Editing a minibinder against a bacterial oxidoreductase

The target was an oxidoreductase from Betaproteobacteria: MNNVPSLKVIDGRAAQDPDQPGVLKLPNDADPMTLAGGLAGVERIELQFPHFTDGRAYSQAYLLRRRLRFTGDLRATGDVQIDQLLQMARTGFSSAVLNDGLDPAEAAQHLEQFSGFYQRDLTGA

The starting design was this 64-residue minibinder: SEYSFAQLLQMLLEFLKANPQLSREEKREIFREFLRMMNKKGMIDLPEEDKDDFISDYEEDFMN

Folding the sequences together gives this model.
């Protein structure tokens, strides 16, 4: 399986996640390697984009997937723009919460412009 | 006026693909320097030892 699963795009106006067990919100400046051995029971990690120009969350996602082998939901939050979604998917994010007011249908259309890459399942079902 | 890492990466890939006279190794070196610049600007935090594998994920995009 390559590391580019389908990216679930979440409407920012609907993204009201109360505190939940199994969700870890990782600060944008945190070194994910400090979590080695600490991910048991974590179902989702939320990474922060404090500004659309800040790409440190991409590095965090890469390390979580490639070094820590996290298999849960890896979610992009904060200043998430439609033109970032391809790179988020390719880096290992499995979901993204769009900025308030951005249209999920436009996001899906944007991702389809790169069609074979996002929609392939290299291991089958 | 400000660009995200994703926008800059896409622009780089389009530039490299539009220049078939550049060899594979030249394109990879340009990409590597781009990533180093992004690290220096604080736009990513990718360790040097991971850069070549990162570039390889995009090889189809800039060579084809």
């Amino acid at each position: 399986m390559n590391n580019v699963p389908s990216l679930k795009v979440i409407d920012g106006r609907a993204a009201q996640d109360p505190d939940q067990p199994g969700v870890l919100k990782l600060p944008n400046d945190a070194d994910p390697m400090t979590l080695a051995g600490g991910l048991a029971g974590v179902e989702r990690i939320e990474l922060q984009f404090p500004h659309f120009t800040d790409g440190r969350a991409y590095s965090q996602a890469y390390l979580l997937r490639r070094r820590l082998r996290f298999t849960g939901d890896l979610r992009a939050t904060g200043d998430v723009q439609i033109d970032q979604l391809l790179q988020m998917a390719r880096t290992g994010f499995s979901s993204a919460v769009l900025n308030d007011g951005l249209d999920p249908a436009e996001a899906a259309q944007h991702l389809e412009q790169f069609s074979g890459f996002y929609q392939r399942d290299l291991t089958g079902a | 006026s400000e660009y995200s890492f994703a926008q800059l990466l896409q622009m780089l890939l389009e530039f490299l693909k539009a220049n078939p006279q550049l060899s594979r190794e030249e394109k990879r070196e340009i990409f590597r320097e781009f990533l180093r610049m992004m690290n220096k600007k604080g736009m990513i935090d990718l360790p040097e030892e991971d850069k070549d594998d990162f570039i390889s994920d995009y090889e189809e995009d800039f060579m084809n």

Every structure and every shift in binding described here was predicted by computer, not measured in an experiment.

Round 1 put proline in place of the binder's Asp53 and arginine in place of its Asp57, and the predicted interface was plausibly less stable. Neither this variant nor the starting design could be placed reliably on the target, so contacts offered no explanation. Both positions lay in the third helix, where proline may have disrupted the backbone while arginine reversed a charge.

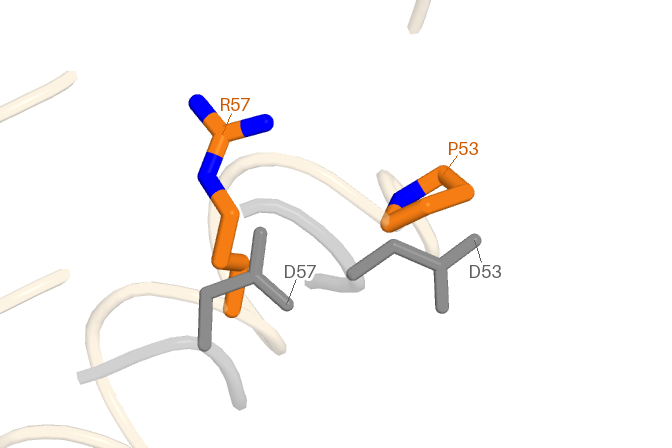
Arginine in place of Asp57 and proline in place of Asp53, with the old binder laid onto the new pose; old side chains are gray, new ones orange, and target residues, when near enough to appear, blue. The close-ups each come from a single predicted structure, whose polar contacts are dashed; the description keeps to bonds found in a majority of the models.

In round 2, leucine in place of Phe5 and proline in place of Asp50 made for a worse binder in the prediction. The binding position remained uncertain. Losing an aromatic ring from the first helix or an acid from the third could each have contributed.

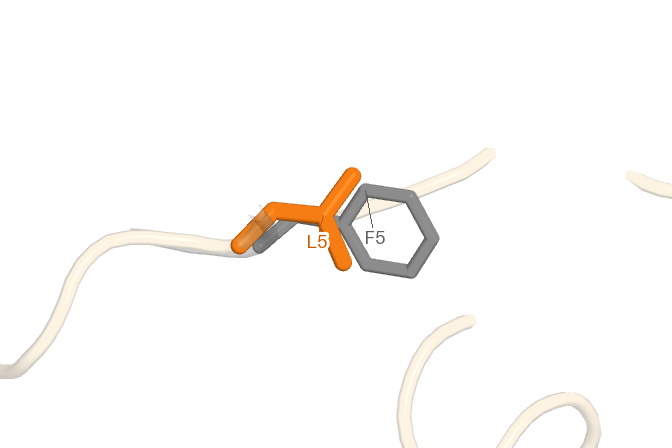
Leucine in place of Phe5, with the old binder laid onto the new pose and no target residue close enough to draw.

Compared with the starting design, the round 3 binder, carrying leucine in place of Phe54 and asparagine in place of Asp61, showed about the same predicted affinity. The third helix lost a ring and a negative charge, but with neither design settling on the target, this said little about their value. The starting design was kept.

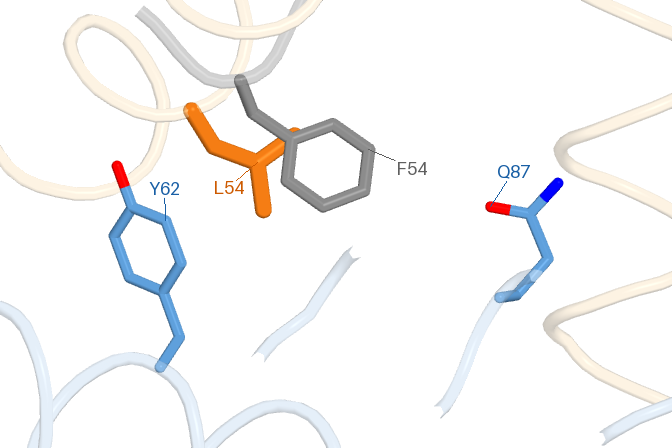
Leucine in place of Phe54, beside the target's Tyr62 and Gln87.

With lysine in place of both Glu2 and Asp45 in round 4, the binder was expected to hold the target less strongly. Two loop acids had become bases, hinting that positive charge was unwelcome at one or both sites, though there were no dependable contacts to confirm it.

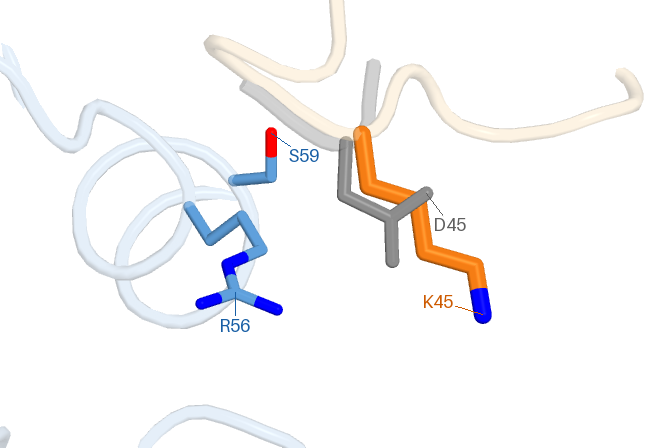
Lysine in place of Asp45, beside the target's Arg56 and Ser59.

Round 5 tried valine in place of Gln7 and proline in place of Leu46, after which the modelled interface was plausibly less stable. Again no clear binding arrangement emerged. Valine removed a hydrogen-bonding side chain from the first helix and proline constrained a loop, and either might have been costly.

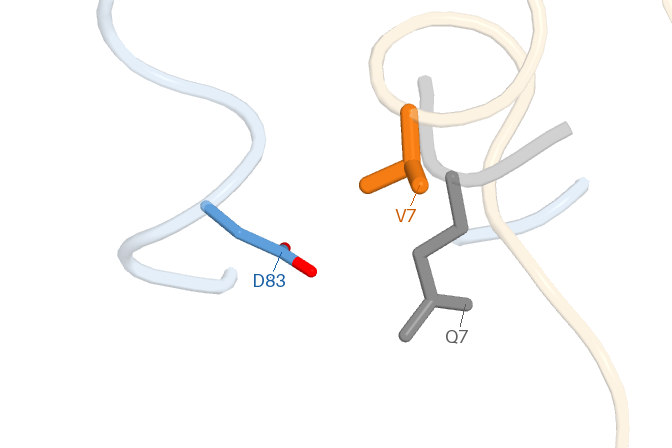
Valine in place of Gln7, beside the target's Asp83.

In round 6, glutamate in place of both Gln7 and Asp57 made for a worse predicted binder. One change added a negative charge to the first helix, and the other lengthened an acid in the third. With the complex still uncertain, the cause stayed open.

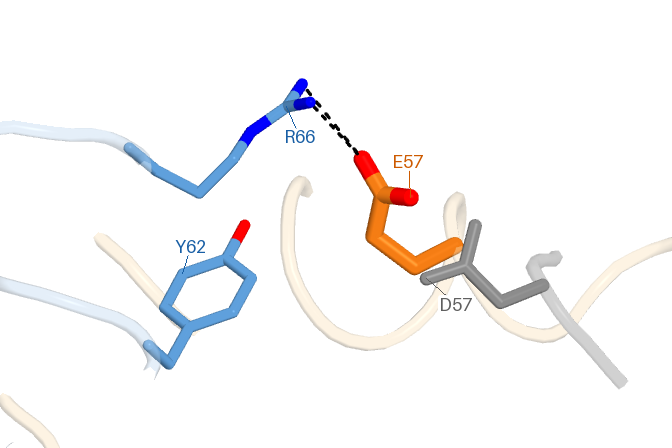
Glutamate in place of Asp57, beside the target's Tyr62 and Arg66.

Relative to the starting design, the round 7 binder, carrying asparagine in place of Asp45, showed a gain in predicted affinity. It now took up a definite position, with Asn45, in the loop before the third helix, resting against the target's Arg56 and making a backbone hydrogen bond with the target's Ser59. This lone change earned the credit, although the contacts did not explain why a neutral amide should beat an acid beside an arginine. The variant became the best design so far.

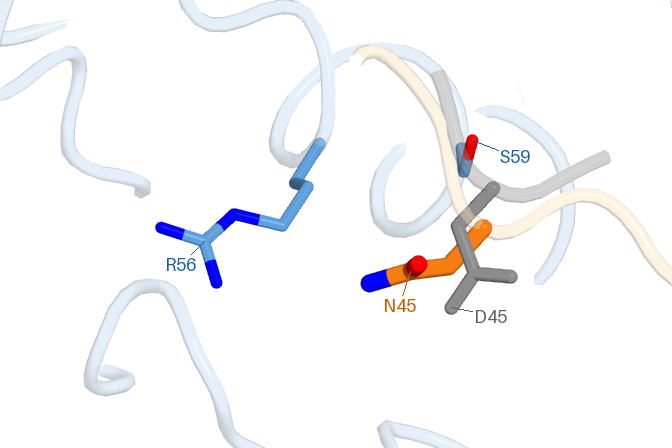
Asparagine in place of Asp45, beside the target's Arg56 and Ser59.

Given serine in place of Asn45 and aspartate in place of Glu49 in round 8, that design was expected to bind less strongly. Asn45 had met the target's Arg56 and Ser59, while Glu49 in the third helix had only grazed the target's Arg67. The variant could no longer be placed with confidence. The loop change seemed the likelier cause, given its closer involvement, but it was not tested alone.

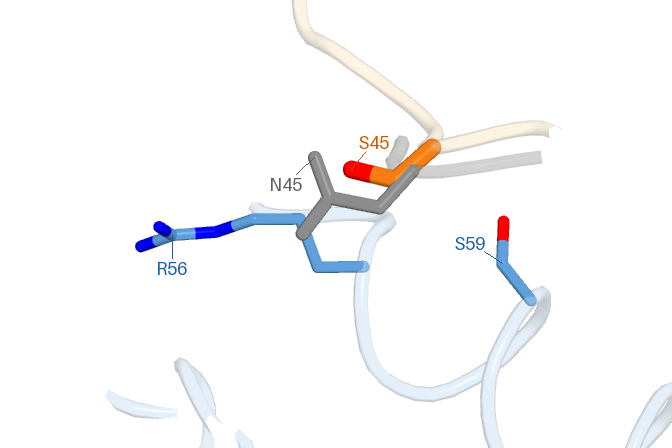
Serine in place of Asn45, beside the target's Arg56 and Ser59.

After round 9 put glutamine in place of Lys41, the computed interface was plausibly as stable as before. Neither residue at this second-helix position kept in contact with the target. A backbone hydrogen bond between the binder's Leu46 and the target's Ser59 disappeared at no evident cost. The change was not carried forward.

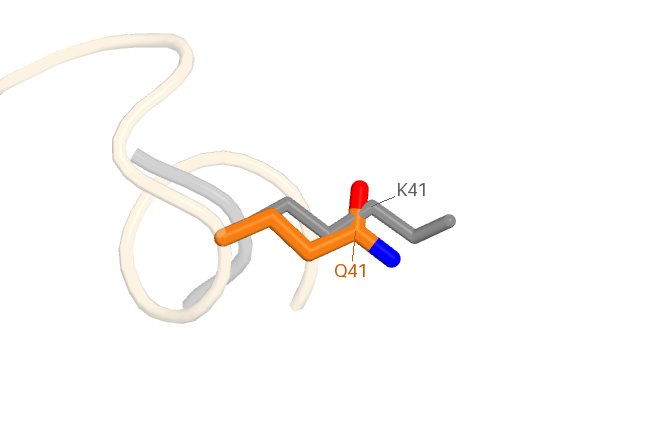
Glutamine in place of Lys41, with no target residue close enough to draw.

In round 10, tyrosine in place of Ser4 and lysine in place of Gln7 made for a far worse binder in the prediction. Ser4, just ahead of the first helix, had nestled against the target's Phe52, and Gln7 had formed a hydrogen bond with the target's Asp83. The variant had no reliable placement. A bulky ring may have crowded the site, or lysine may have fitted poorly despite the nearby acid.

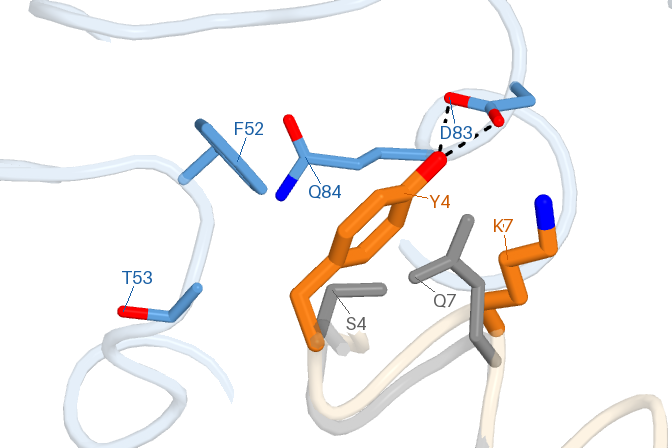
Tyrosine in place of Ser4 and lysine in place of Gln7, with the target's Phe52, Thr53, Asp83 and Gln84.

Compared with the best design so far, the round 11 binder, carrying isoleucine in place of both Leu46 and Asp61, showed a loss of predicted affinity. Leu46 had lain against the target's Tyr62 and made a backbone hydrogen bond with its Ser59, while Asp61 had formed a salt bridge with the target's Arg90. Afterward the complex was uncertain. Isoleucine could not supply that charge pairing, and its branching near the backbone may also have disturbed the loop.

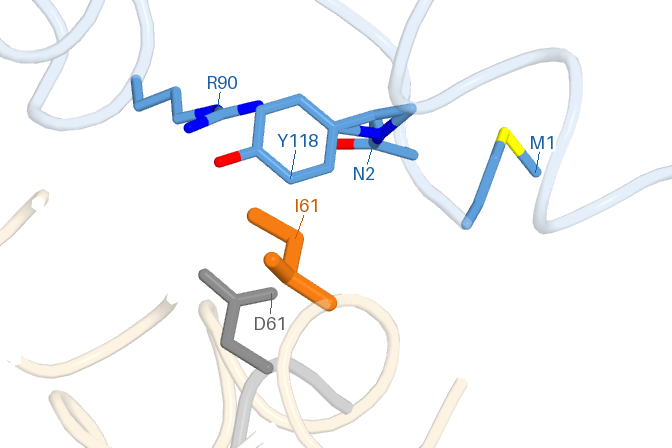
Isoleucine in place of Asp61, with the target's Met1, Asn2, Arg90 and Tyr118.

With glutamate in place of Gln21 and aspartate in place of Glu60 in round 12, the binder was expected to bind more strongly. Neither position, one in a loop and one in the third helix, touched the target consistently before or after. Elsewhere, the binder's Asp53 gained a salt bridge with the target's Arg67, while its Leu46 lost the backbone hydrogen bond to the target's Ser59. The benefit may have been indirect, through a small shift in the helix or extra negative charge facing an arginine-rich site. Both changes were kept.

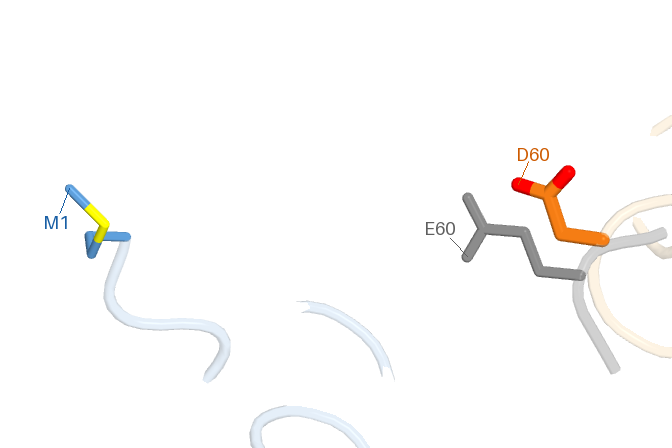
Aspartate in place of Glu60, beside the target's Met1.

Round 13 put phenylalanine in place of Ser4 and tyrosine in place of Leu9, and the predicted interface was plausibly far less stable. Ser4 had sat against the target's Phe52, and Leu9 in the first helix had just brushed the target's Gln87. No convincing arrangement remained. Crowding at position 4 was again a suspect, although tyrosine could also have upset the binder's own packing.

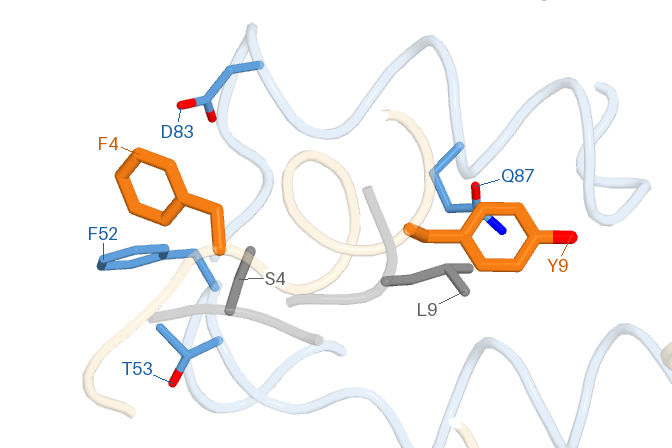
Phenylalanine in place of Ser4 and tyrosine in place of Leu9, with the target's Phe52, Thr53, Asp83 and Gln87.

In round 14, glutamate in place of Ser4 and tyrosine in place of Asp50 made for a much worse predicted binder. Asp50 had leaned on the target's Leu63 and formed a salt bridge with its Arg67, a pairing tyrosine could not reproduce. Glutamate, meanwhile, was another larger residue where serine had met the target's Phe52. Either could explain why the binder lost its defined position.

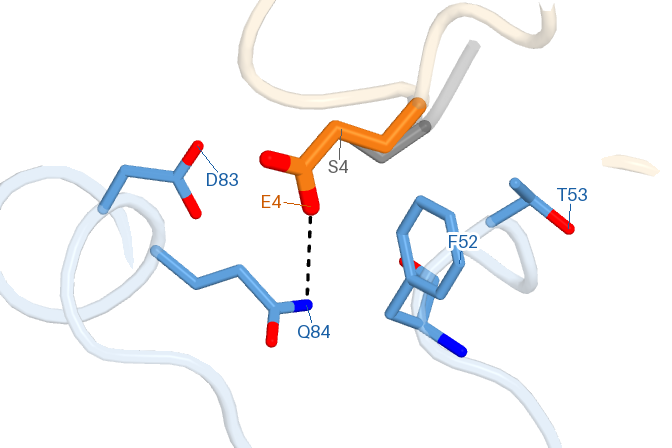
Glutamate in place of Ser4, with the target's Phe52, Thr53, Asp83 and Gln84.

Against the best design so far, the round 15 binder, carrying glutamate in place of Ile44 and isoleucine in place of Leu46, showed a large loss of predicted affinity. In the loop, Ile44 had covered the target's Gly55, and Leu46 had lightly touched the target's Ser59 and Tyr62. The variant's placement was unclear. Putting a charge into a nonpolar contact was a plausible cause, but isoleucine at 46 had now appeared in two losing pairs.

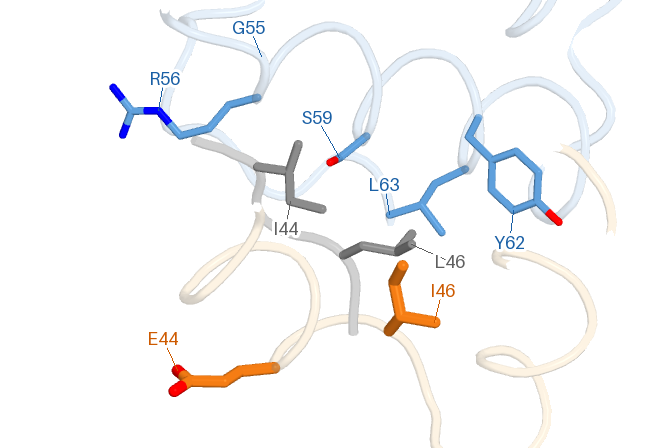
Glutamate in place of Ile44 and isoleucine in place of Leu46, laid onto the earlier design's pose, with the target's Gly55, Arg56, Ser59, Tyr62 and Leu63.

Given methionine in place of Ile44 and aspartate in place of Glu49 in round 16, the binder was expected to bind about as strongly. Methionine lay against the target's Ser59 where isoleucine had met its Gly55, and the shorter acid still only skimmed the target's Arg67. Preserving the chemical character of both positions seemed to be tolerated. Neither change was kept.

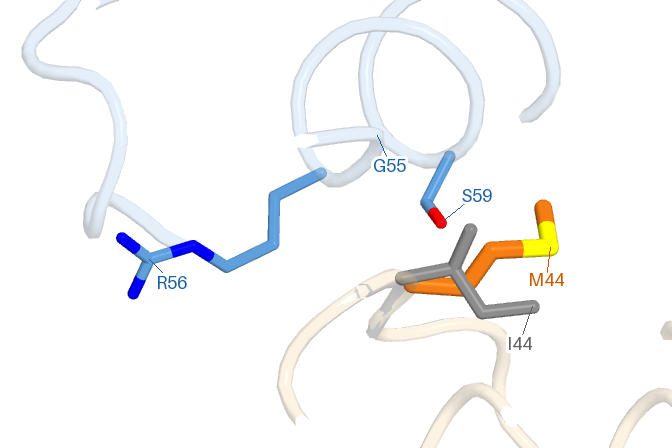
Methionine in place of Ile44, with the target's Gly55, Arg56 and Ser59.

After round 17 put tryptophan in place of Ala6 and glutamate in place of Ala18, both in the first helix, the modelled interface was plausibly less stable. Tryptophan pressed against the target's Gln87 as alanine had, and position 18 made no lasting contact either way. The binder's Phe5 gained contact with the target's Gly55, but its Asp53 lost a backbone hydrogen bond with the target's Tyr62. The large ring may have nudged the binder out of its better fit.

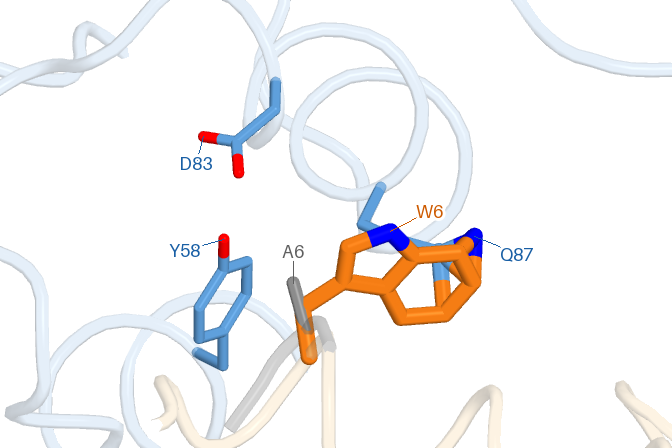
Tryptophan in place of Ala6, with the target's Tyr58, Asp83 and Gln87.

In round 18, lysine in place of Ile30 and aspartate in place of Asn45 made for a far better binder in the prediction. Position 30, in the second helix, had no steady contact with the target before or after, and Asp45 kept the backbone hydrogen bond with the target's Ser59, so the contacts did not explain the gain. The acid might have suited the nearby Arg56 of the target, and lysine might have altered how the binder's helices packed. Since asparagine had beaten aspartate in round 7, any advantage of the acid would have depended on the surrounding sequence. Both changes were kept.

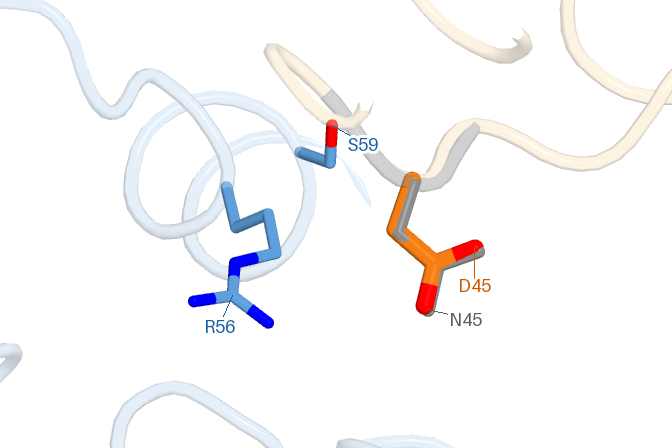
Aspartate in place of Asn45, beside the target's Arg56 and Ser59.

The round 18 design was the best overall, with a confidently modelled interface and far better predicted binding than the start: SEYSFAQLLQMLLEFLKANPELSREEKREKFREFLRMMNKKGMIDLPEEDKDDFISDYEDDFMN

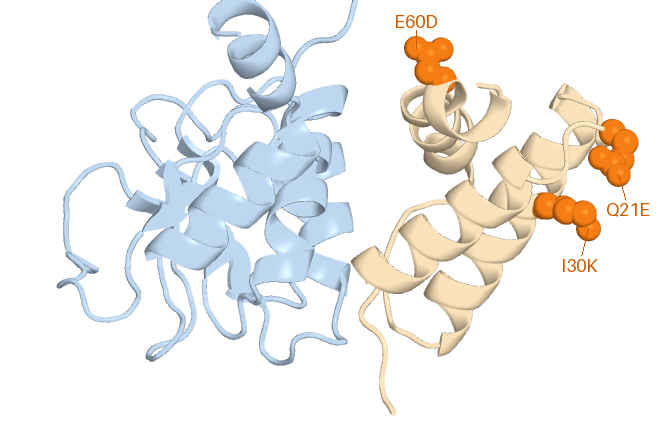
The whole final complex, with the target in pale blue, the binder in pale orange and the side chains that differ from the start as orange spheres.

Only Glu21, Lys30 and Asp60 distinguished this binder from the start, and none held a steady contact with the target. Positions outside the interface evidently mattered to the predictions, though none of these three was tested alone.

At the interface, the predictions favored an acidic third helix facing the target's arginines. The binder's Asp50 and Asp53 paired with the target's Arg67, Asp57 with its Arg66, and Asp61 with its Arg90. Aromatic residues sat among these acids, with the binder's Phe54 against the target's Tyr62 and the binder's Tyr58 against the target's Gln87 and Arg90.

In the preceding loop, they favored backbone hydrogen bonds and nonpolar packing. The binder's Met43 bonded to the backbone of the target's Gly55 and Arg56, and position 45, as aspartate or asparagine, bonded with the target's Ser59. Position 44 accepted isoleucine or methionine, while the binder's Leu46 and Pro47 lay against the target's Tyr62 and Leu63, respectively.

Near the binder's amino terminus, they favored small residues at positions 4 and 6, facing the target's Phe52, Gln84 and Gln87, and glutamine at 7 to hydrogen-bond with the target's Asp83. The binder's Glu2 rested on the target's Phe52 and Thr53, and its Phe5 on the target's Tyr58.

The predictions disfavored larger side chains at binder positions 4 and 6, replacing Gln7 or Leu46, glutamate at 44, lysine at 2 and 45, and trading the salt-bridging aspartates for proline, basic or hydrophobic residues. Each of those warnings came from paired changes, so the blame on any single position remained an inference.